Designing a minibinder for a GIY-YIG domain protein

The target was a GIY-YIG domain-containing protein from unclassified Candidatus Aminicenantes, possibly a single domain of it.

Target sequence: MMGFTRWGYYFYGPFSDLDELSDTPGVYVLLCEIGKNILDVGESENVRARVKNHERSDCWRENCFGAIIYSVTYILDEEERRELEKRIRESERVACGER

The starting design, a 79-residue minibinder: NSGKMAEAERIMRSYGEDGHEILEAFVRLSREAGDDEKAKRRLEKKLRRILRNFLESNGAGAEEADELIEILVDAAKSA

A model of the two together, with the target as the first chain:
């Protein structure tokens, strides 16, 4: 499975089909295919379900001229997921989401 | 105007490998909007937002990004 290492973790993806995401705990990072800008980042006990029904999907579309692509690292521990999400938001320009 | 656009694409590539694709996508979508000036204004606002995110994600300072965005938008609108 293709992927990349960033922020100290190995991420699977990026995928163009959200069905490539698993119903498992993890941290997801969404990018715009065109320009590769980070659109959003989050953690969930079920990454696929979270991304499929996400309330910020309008924001993703407003910040991307093309397809949204999905990447994920699967992490069982909730505290570890929250710390990784926080680290990514603090170190990157994330187009959508809190503050 | 092919000269402005070529320079704009060079600038975008200097910040990120795929950066020029942002401008090309805008030009394509703007042409597809045809005479719909409201849609074109919405596309321009979207371009400005995307350019700022891209430039600042790739190391531009805020003042630098402000100056570059005006150049890049002008080039893309003239293409």
């Amino acid at each position: 499975m293709m992927g990349f290492t960033r922020w100290g973790y190995y991420f699977y993806g990026p995928f163009s089909d959200l069905d490539e995401l698993s119903d498992t705990p993890g941290v997801y990072v969404l990018l715009c295919e065109i320009g590769k800008n980070i659109l959003d980042v989050g953690e969930s006990e079920n990454v696929r379900a979270r991304v499929k029904n996400h309330e910020r999907s309008d924001c993703w579309r407003e910040n991307c001229f093309g397809a949204i692509i999905y990447s994920v690292t699967y992490i069982l521990d909730e505290e570890e997921r929250r710390e990784l999400e926080k680290r990514i938001r603090e170190s990157e320009r994330v187009a959508c989401g809190e503050r | 105007n092919s000269g402005k656009m070529a320079e704009a694409e060079r600038i975008m590539r200097s910040y990120g490998e795929d950066g020029h694709e942002i401008l090309e996508a805008f030009v394509r979508l703007s042409r597809e909007a045809g005479d719909d000036e409201k849609a074109k204004r919405r596309l321009e606002k979207k371009l400005r937002r995307i350019l700022r995110n891209f430039l600042e994600s790739n190391g531009a300072g805020a003042e630098e990004a402000d100056e570059l965005i005006e150049i890049l938008v002008d080039a893309a609108k003239s293409a």

All structures and binding outcomes here were predicted from a computer model of the interface, and none was measured.

The binder lay with its second and third helices against the target. Its I22, A25, F26, L29, K46, L47 and I50 surrounded target F65, a loop residue, while I22 and A25 also met target I34. Binder K46 and R49 hydrogen-bonded to the target backbone nearby. Salt bridges joined binder D18 to target K36 and binder E56 to target R93. Every substitution below was made in the binder.

Trial 1. A25L enlarged the helix 2 alanine beside target I34 and F65, and N53D charged a helix 3 residue that grazed target N37, N63 and A95. Predicted binding was far weaker than for the starting design. Binder L25 kept F65 but lost I34, and although D53 formed a salt bridge with target R93, binder R52 also came close to that positive charge. Crowding at position 25 or repulsion between the arginines may have outweighed the new bridge.

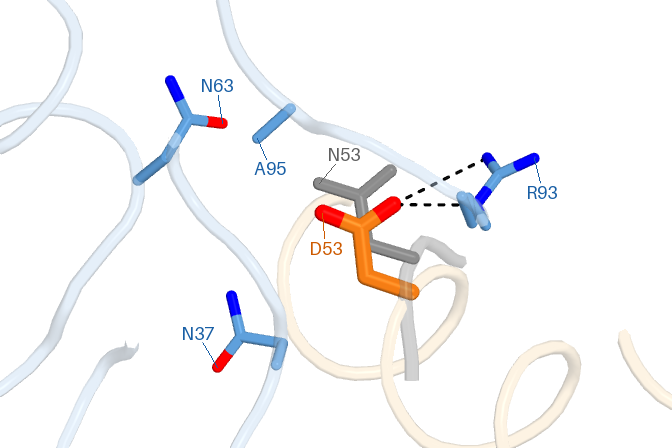
N53D with target N37, N63, R93 and A95, showing the old side chain in gray, the new one in orange and target residues in blue. Throughout, dashed lines are the polar contacts of just the one model drawn; a bond that most other predictions lack is treated as absent in the text.

Trial 2. L29Y in helix 2 and L47V in helix 3 replaced two leucines resting on target F65. The pair left predicted binding about the same and was not kept. Both new residues still met F65, which gained binder L43 as a neighbor and lost binder I22. This side of the pocket seemed able to adjust to different side-chain sizes.

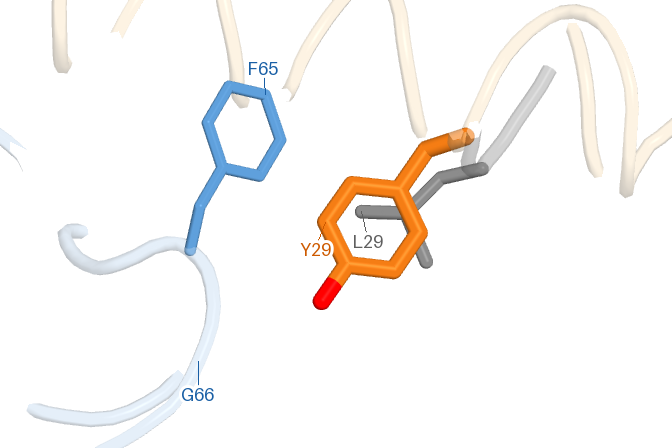
L29Y beside target F65 and G66.

Trial 3. K46Y and L47Y put adjacent tyrosines on helix 3. The lysine had hydrogen-bonded to the backbone of target R61 and C64 and lain against E62 and F65, and the leucine had also touched F65. Predicted binding became much weaker, and the binder could not be placed reliably. Losing the lysine's amino group and adding two large rings were both plausible causes.

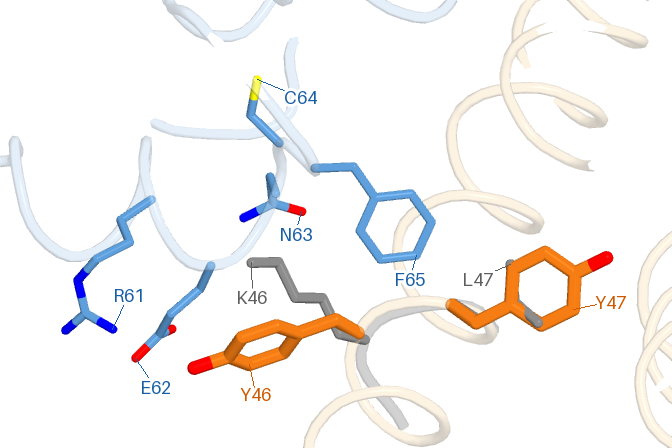
K46Y and L47Y with the target stretch from R61 to F65.

Trial 4. A25G removed the methyl group touching target I34 and F65, while F54Y added a hydroxyl to the helix 3 ring against target N37. The result was weaker predicted binding. Binder G25 had no stable contact, Y54 only brushed target G35, and the salt bridge from binder D18 to target K36 disappeared. Glycine offers little packing surface and tends to loosen helices, which may have contributed.

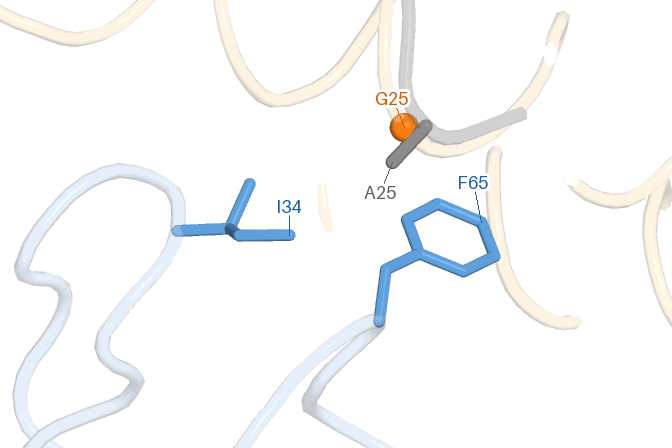
A25G next to target I34 and F65.

Trial 5. I22M changed the helix 2 residue spanning target I34, G35 and F65. R49F replaced the helix 3 arginine that bonded to the backbone of target E62 and leaned on N63. Binding was predicted to be far weaker, with no dependable arrangement of the complex. A phenylalanine side chain cannot supply that hydrogen bond, a likely cost, though the more flexible methionine could also have mattered.

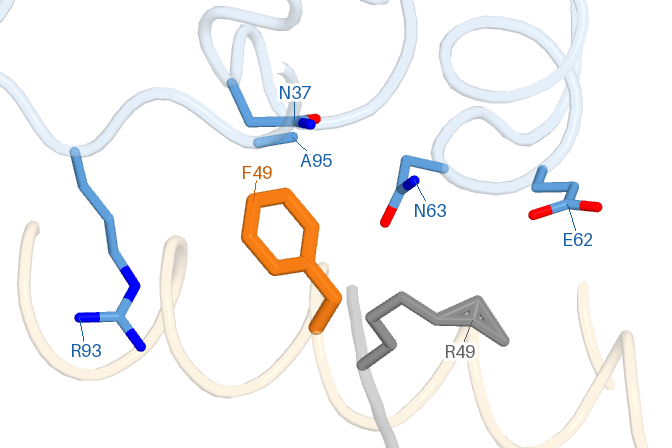
R49F among target N37, E62, N63, R93 and A95.

Trial 6. I22R and I50W exchanged two isoleucines, the first against target I34, G35 and F65, the second reaching from helix 3 to target N63, C64 and F65. This variant had much weaker predicted binding, and its position on the target was uncertain. A charge and a bulky ring probably suited the close, nonpolar space around F65 poorly, but their effects could not be separated.

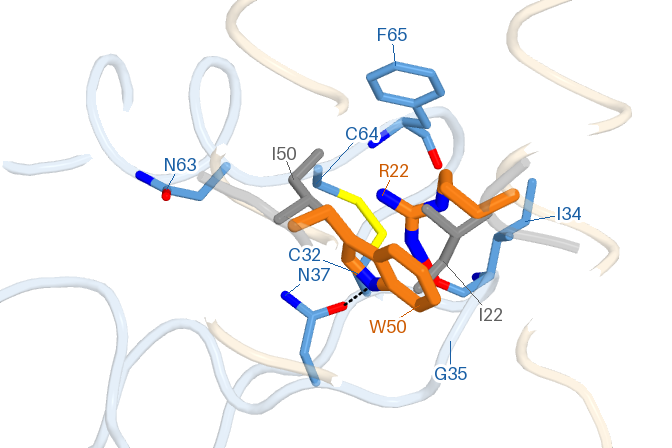
I22R and I50W with target residues including I34, G35, N63, C64 and F65.

Trial 7. K46N shortened the side chain bonded to the backbone of target R61 and C64, and E56R reversed the helix 3 charge paired with target R93. Predicted binding weakened. Binder N46 still touched target E62 and F65 but made neither backbone bond, and binder R56 and R52 both sat near R93. Shorter reach and charge repulsion were each a reasonable explanation.

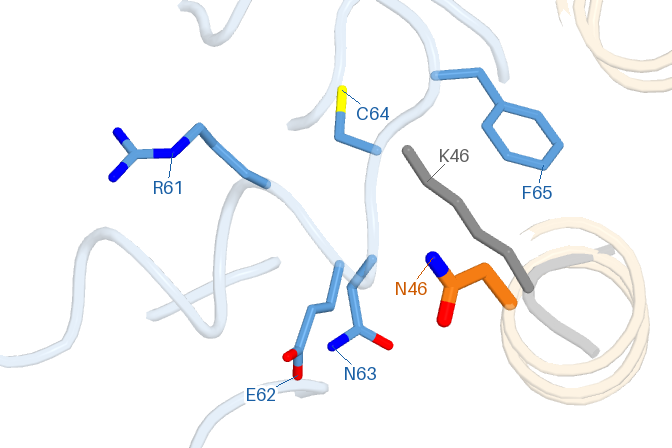
K46N alongside target R61, E62, N63, C64 and F65.

Trial 8. K46L replaced the same backbone-bonding lysine, and I50L moved the branch point of the side chain on target N63, C64 and F65. Together they made predicted binding far weaker. Binder L46 lay against target E62, N63 and F65 without hydrogen bonds, while L50 retained only F65. Nonpolar contact apparently could not make up for the lost bonds and altered fit.

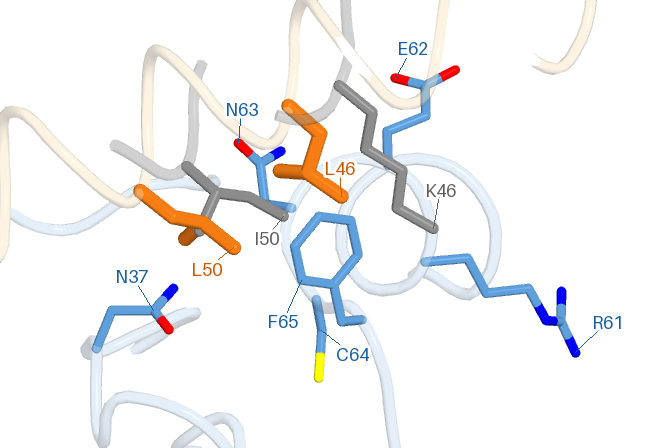
K46L and I50L with target N37 and R61 through F65.

Trial 9. E17D shortened a loop residue with no lasting target contact, and S57A removed the hydroxyl from a helix 3 residue against target R93. Predicted binding was stronger, and this design replaced the start as the running best. Binder D17 stayed clear of the target, A57 still met R93, and binder D18 gained contact with target G35. These small shifts did not clearly explain the gain, though alanine may have steadied the helix.

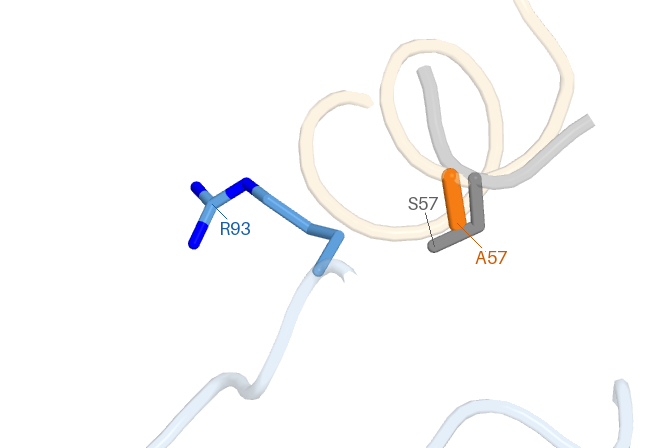
S57A beside target R93.

Trial 10. M12L altered a helix 1 residue that made no regular contact with the target, and L43F enlarged a helix 3 residue that skimmed target F65. The pair gave stronger predicted binding and joined E17D and S57A in the running best. Binder L12 remained out of contact and F43 still only skimmed F65, but the backbone of binder I50 gained a hydrogen bond to target N37. The benefit may have been indirect, through the binder's own packing, since that bond had also appeared in trial 2 without a gain.

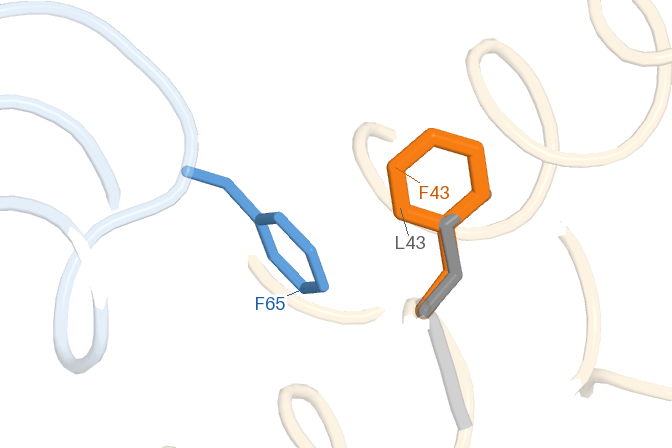
L43F near target F65.

Trial 11. A25G again removed the methyl on target I34 and F65, now with R28E, which reversed the charge of a helix 2 residue lightly touching I34. Against the running best, predicted binding was far weaker, and no trustworthy complex emerged. Both trials with glycine at position 25 had thus lost ground, suggesting that the methyl mattered, although neither tested it alone.

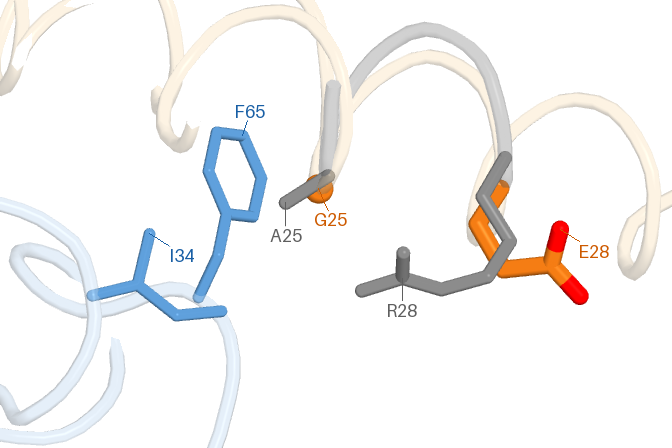
A25G and R28E with target I34 and F65.

Trial 12. I22E put an acid in place of the isoleucine on target I34, G35 and F65. R49K replaced an arginine that touched target N63 and by now held E62 through both a backbone hydrogen bond and a salt bridge. Much weaker predicted binding followed, without a reliable placement. Burying a carboxylate among nonpolar groups was probably costly, and lysine may not have reproduced arginine's bonding geometry.

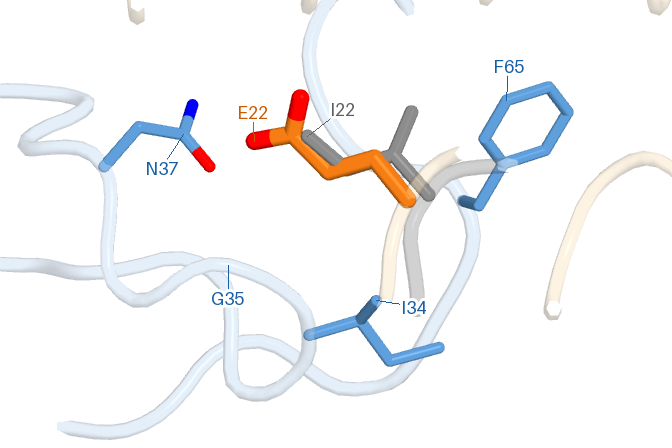
I22E with target I34, G35, N37 and F65.

Trial 13. I50V trimmed the side chain on target N63, C64 and F65, and A57R lengthened the one on target R93. Predicted binding came out weaker. Binder V50 kept its backbone bond to target N37 but lost C64, while R57 left R93 and bonded to the backbone of target G35 and K36. The new bonds seemingly did not repay the lost packing.

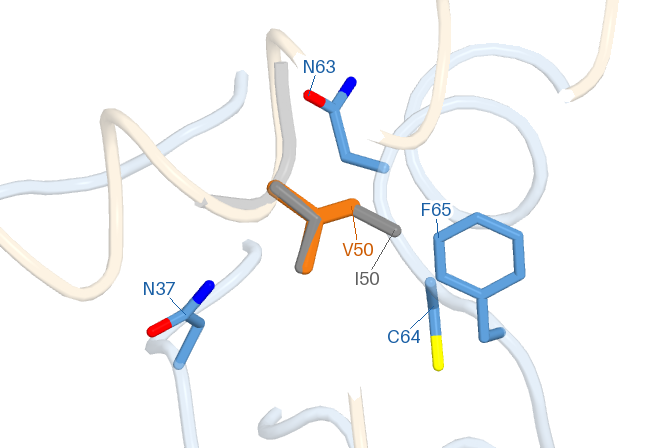
I50V among target N37, N63, C64 and F65.

Trial 14. E21G removed a helix 2 side chain that grazed target E33 through K36, and I50M offered an unbranched replacement for the isoleucine on target N63, C64 and F65. Predicted binding was essentially unchanged, so the running best stood. Binder G21 only brushed target I34, while M50 preserved the isoleucine's contacts. Unlike leucine and valine, methionine still reached C64, which may be why it was tolerated.

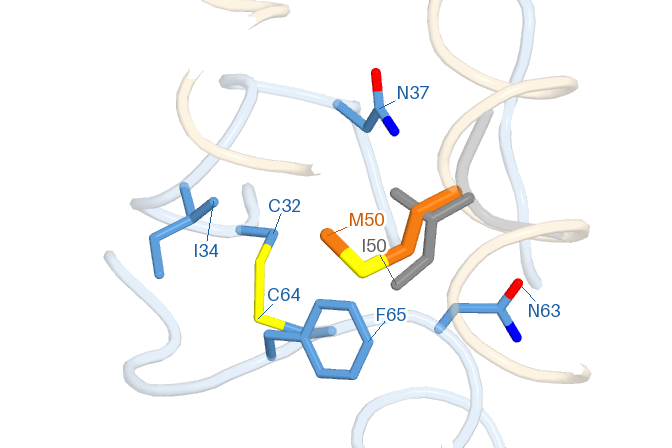
I50M with target C32, I34, N37, N63, C64 and F65.

Trial 15. In helix 2, D18Q neutralized the aspartate against target G35 and K36, and R28F replaced the arginine at the edge of target I34. The prediction was for far weaker binding. Binder Q18 touched and hydrogen-bonded to K36 but no longer met G35, and F28 found no steady partner on the target. Losing an acid near K36 may have hurt, but the contacts did not account for so large a drop.

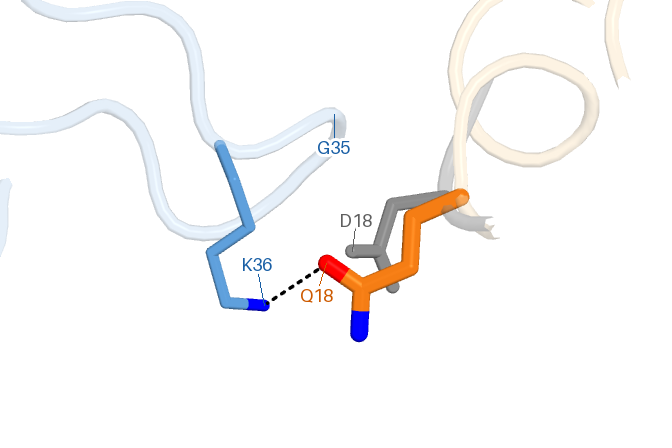
D18Q beside target G35 and K36.

Trial 16. F54S removed a helix 3 ring that by now only grazed target G35 and N37, and E56W replaced the glutamate salt-bridged to target R93. Predicted binding was much weaker, leaving the bound arrangement uncertain. As in trial 7, loss of the charge pair was a possible cause, and the phenylalanine may also have supported the binder's fold.

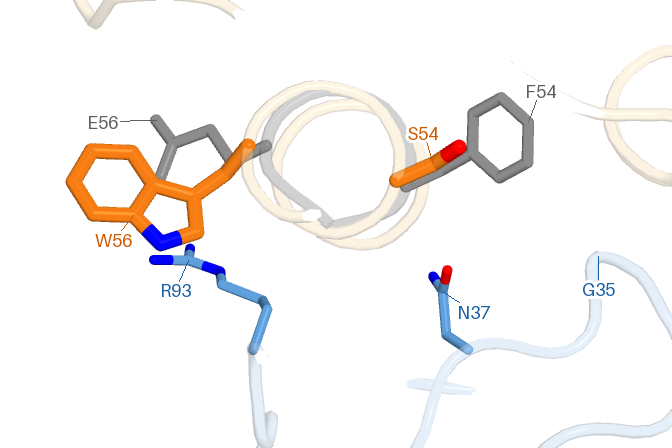
F54S and E56W, laid onto the earlier design's pose, with target G35, N37 and R93.

The best design overall came from trial 10 and carried M12L, E17D, L43F and S57A. Its interface was modelled with confidence, and its predicted binding was far stronger than that of the start.

Final sequence: NSGKMAEAERILRSYGDDGHEILEAFVRLSREAGDDEKAKRRFEKKLRRILRNFLEANGAGAEEADELIEILVDAAKSA

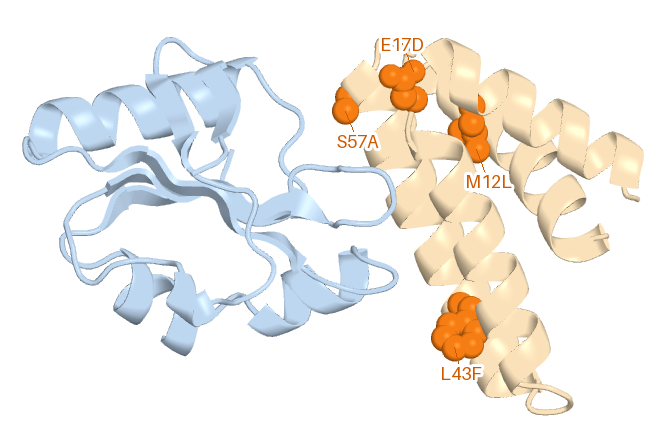
The whole final complex, with the target in pale blue, the binder in pale orange and side chains that differ from the start as orange spheres.

The predictions favored a nonpolar pocket around target F65, built from binder I22, A25, F26, L29, L47 and I50. Position 22 did best as isoleucine and position 25 as alanine, while position 50 appeared to need a side chain that reached target C64, as isoleucine and methionine did. Positions 29 and 47 accepted tyrosine and valine together. Around the pocket, the favored binder residues were K46 and R49 for hydrogen bonds to the target backbone, D18 beside target K36, E56 opposite target R93, and N53, which bonded to target N63 and R93 in the final model.

The predictions disfavored variants with a charge at binder position 22, glycine or leucine at 25, large rings at 46, 49 or 50, or no acid at 18 or 56. Because substitutions came in pairs, each of these preferences remained an inference. The predicted gains came from conservative changes at the edge of the interface or outside it, with the pocket and its polar anchors left in place.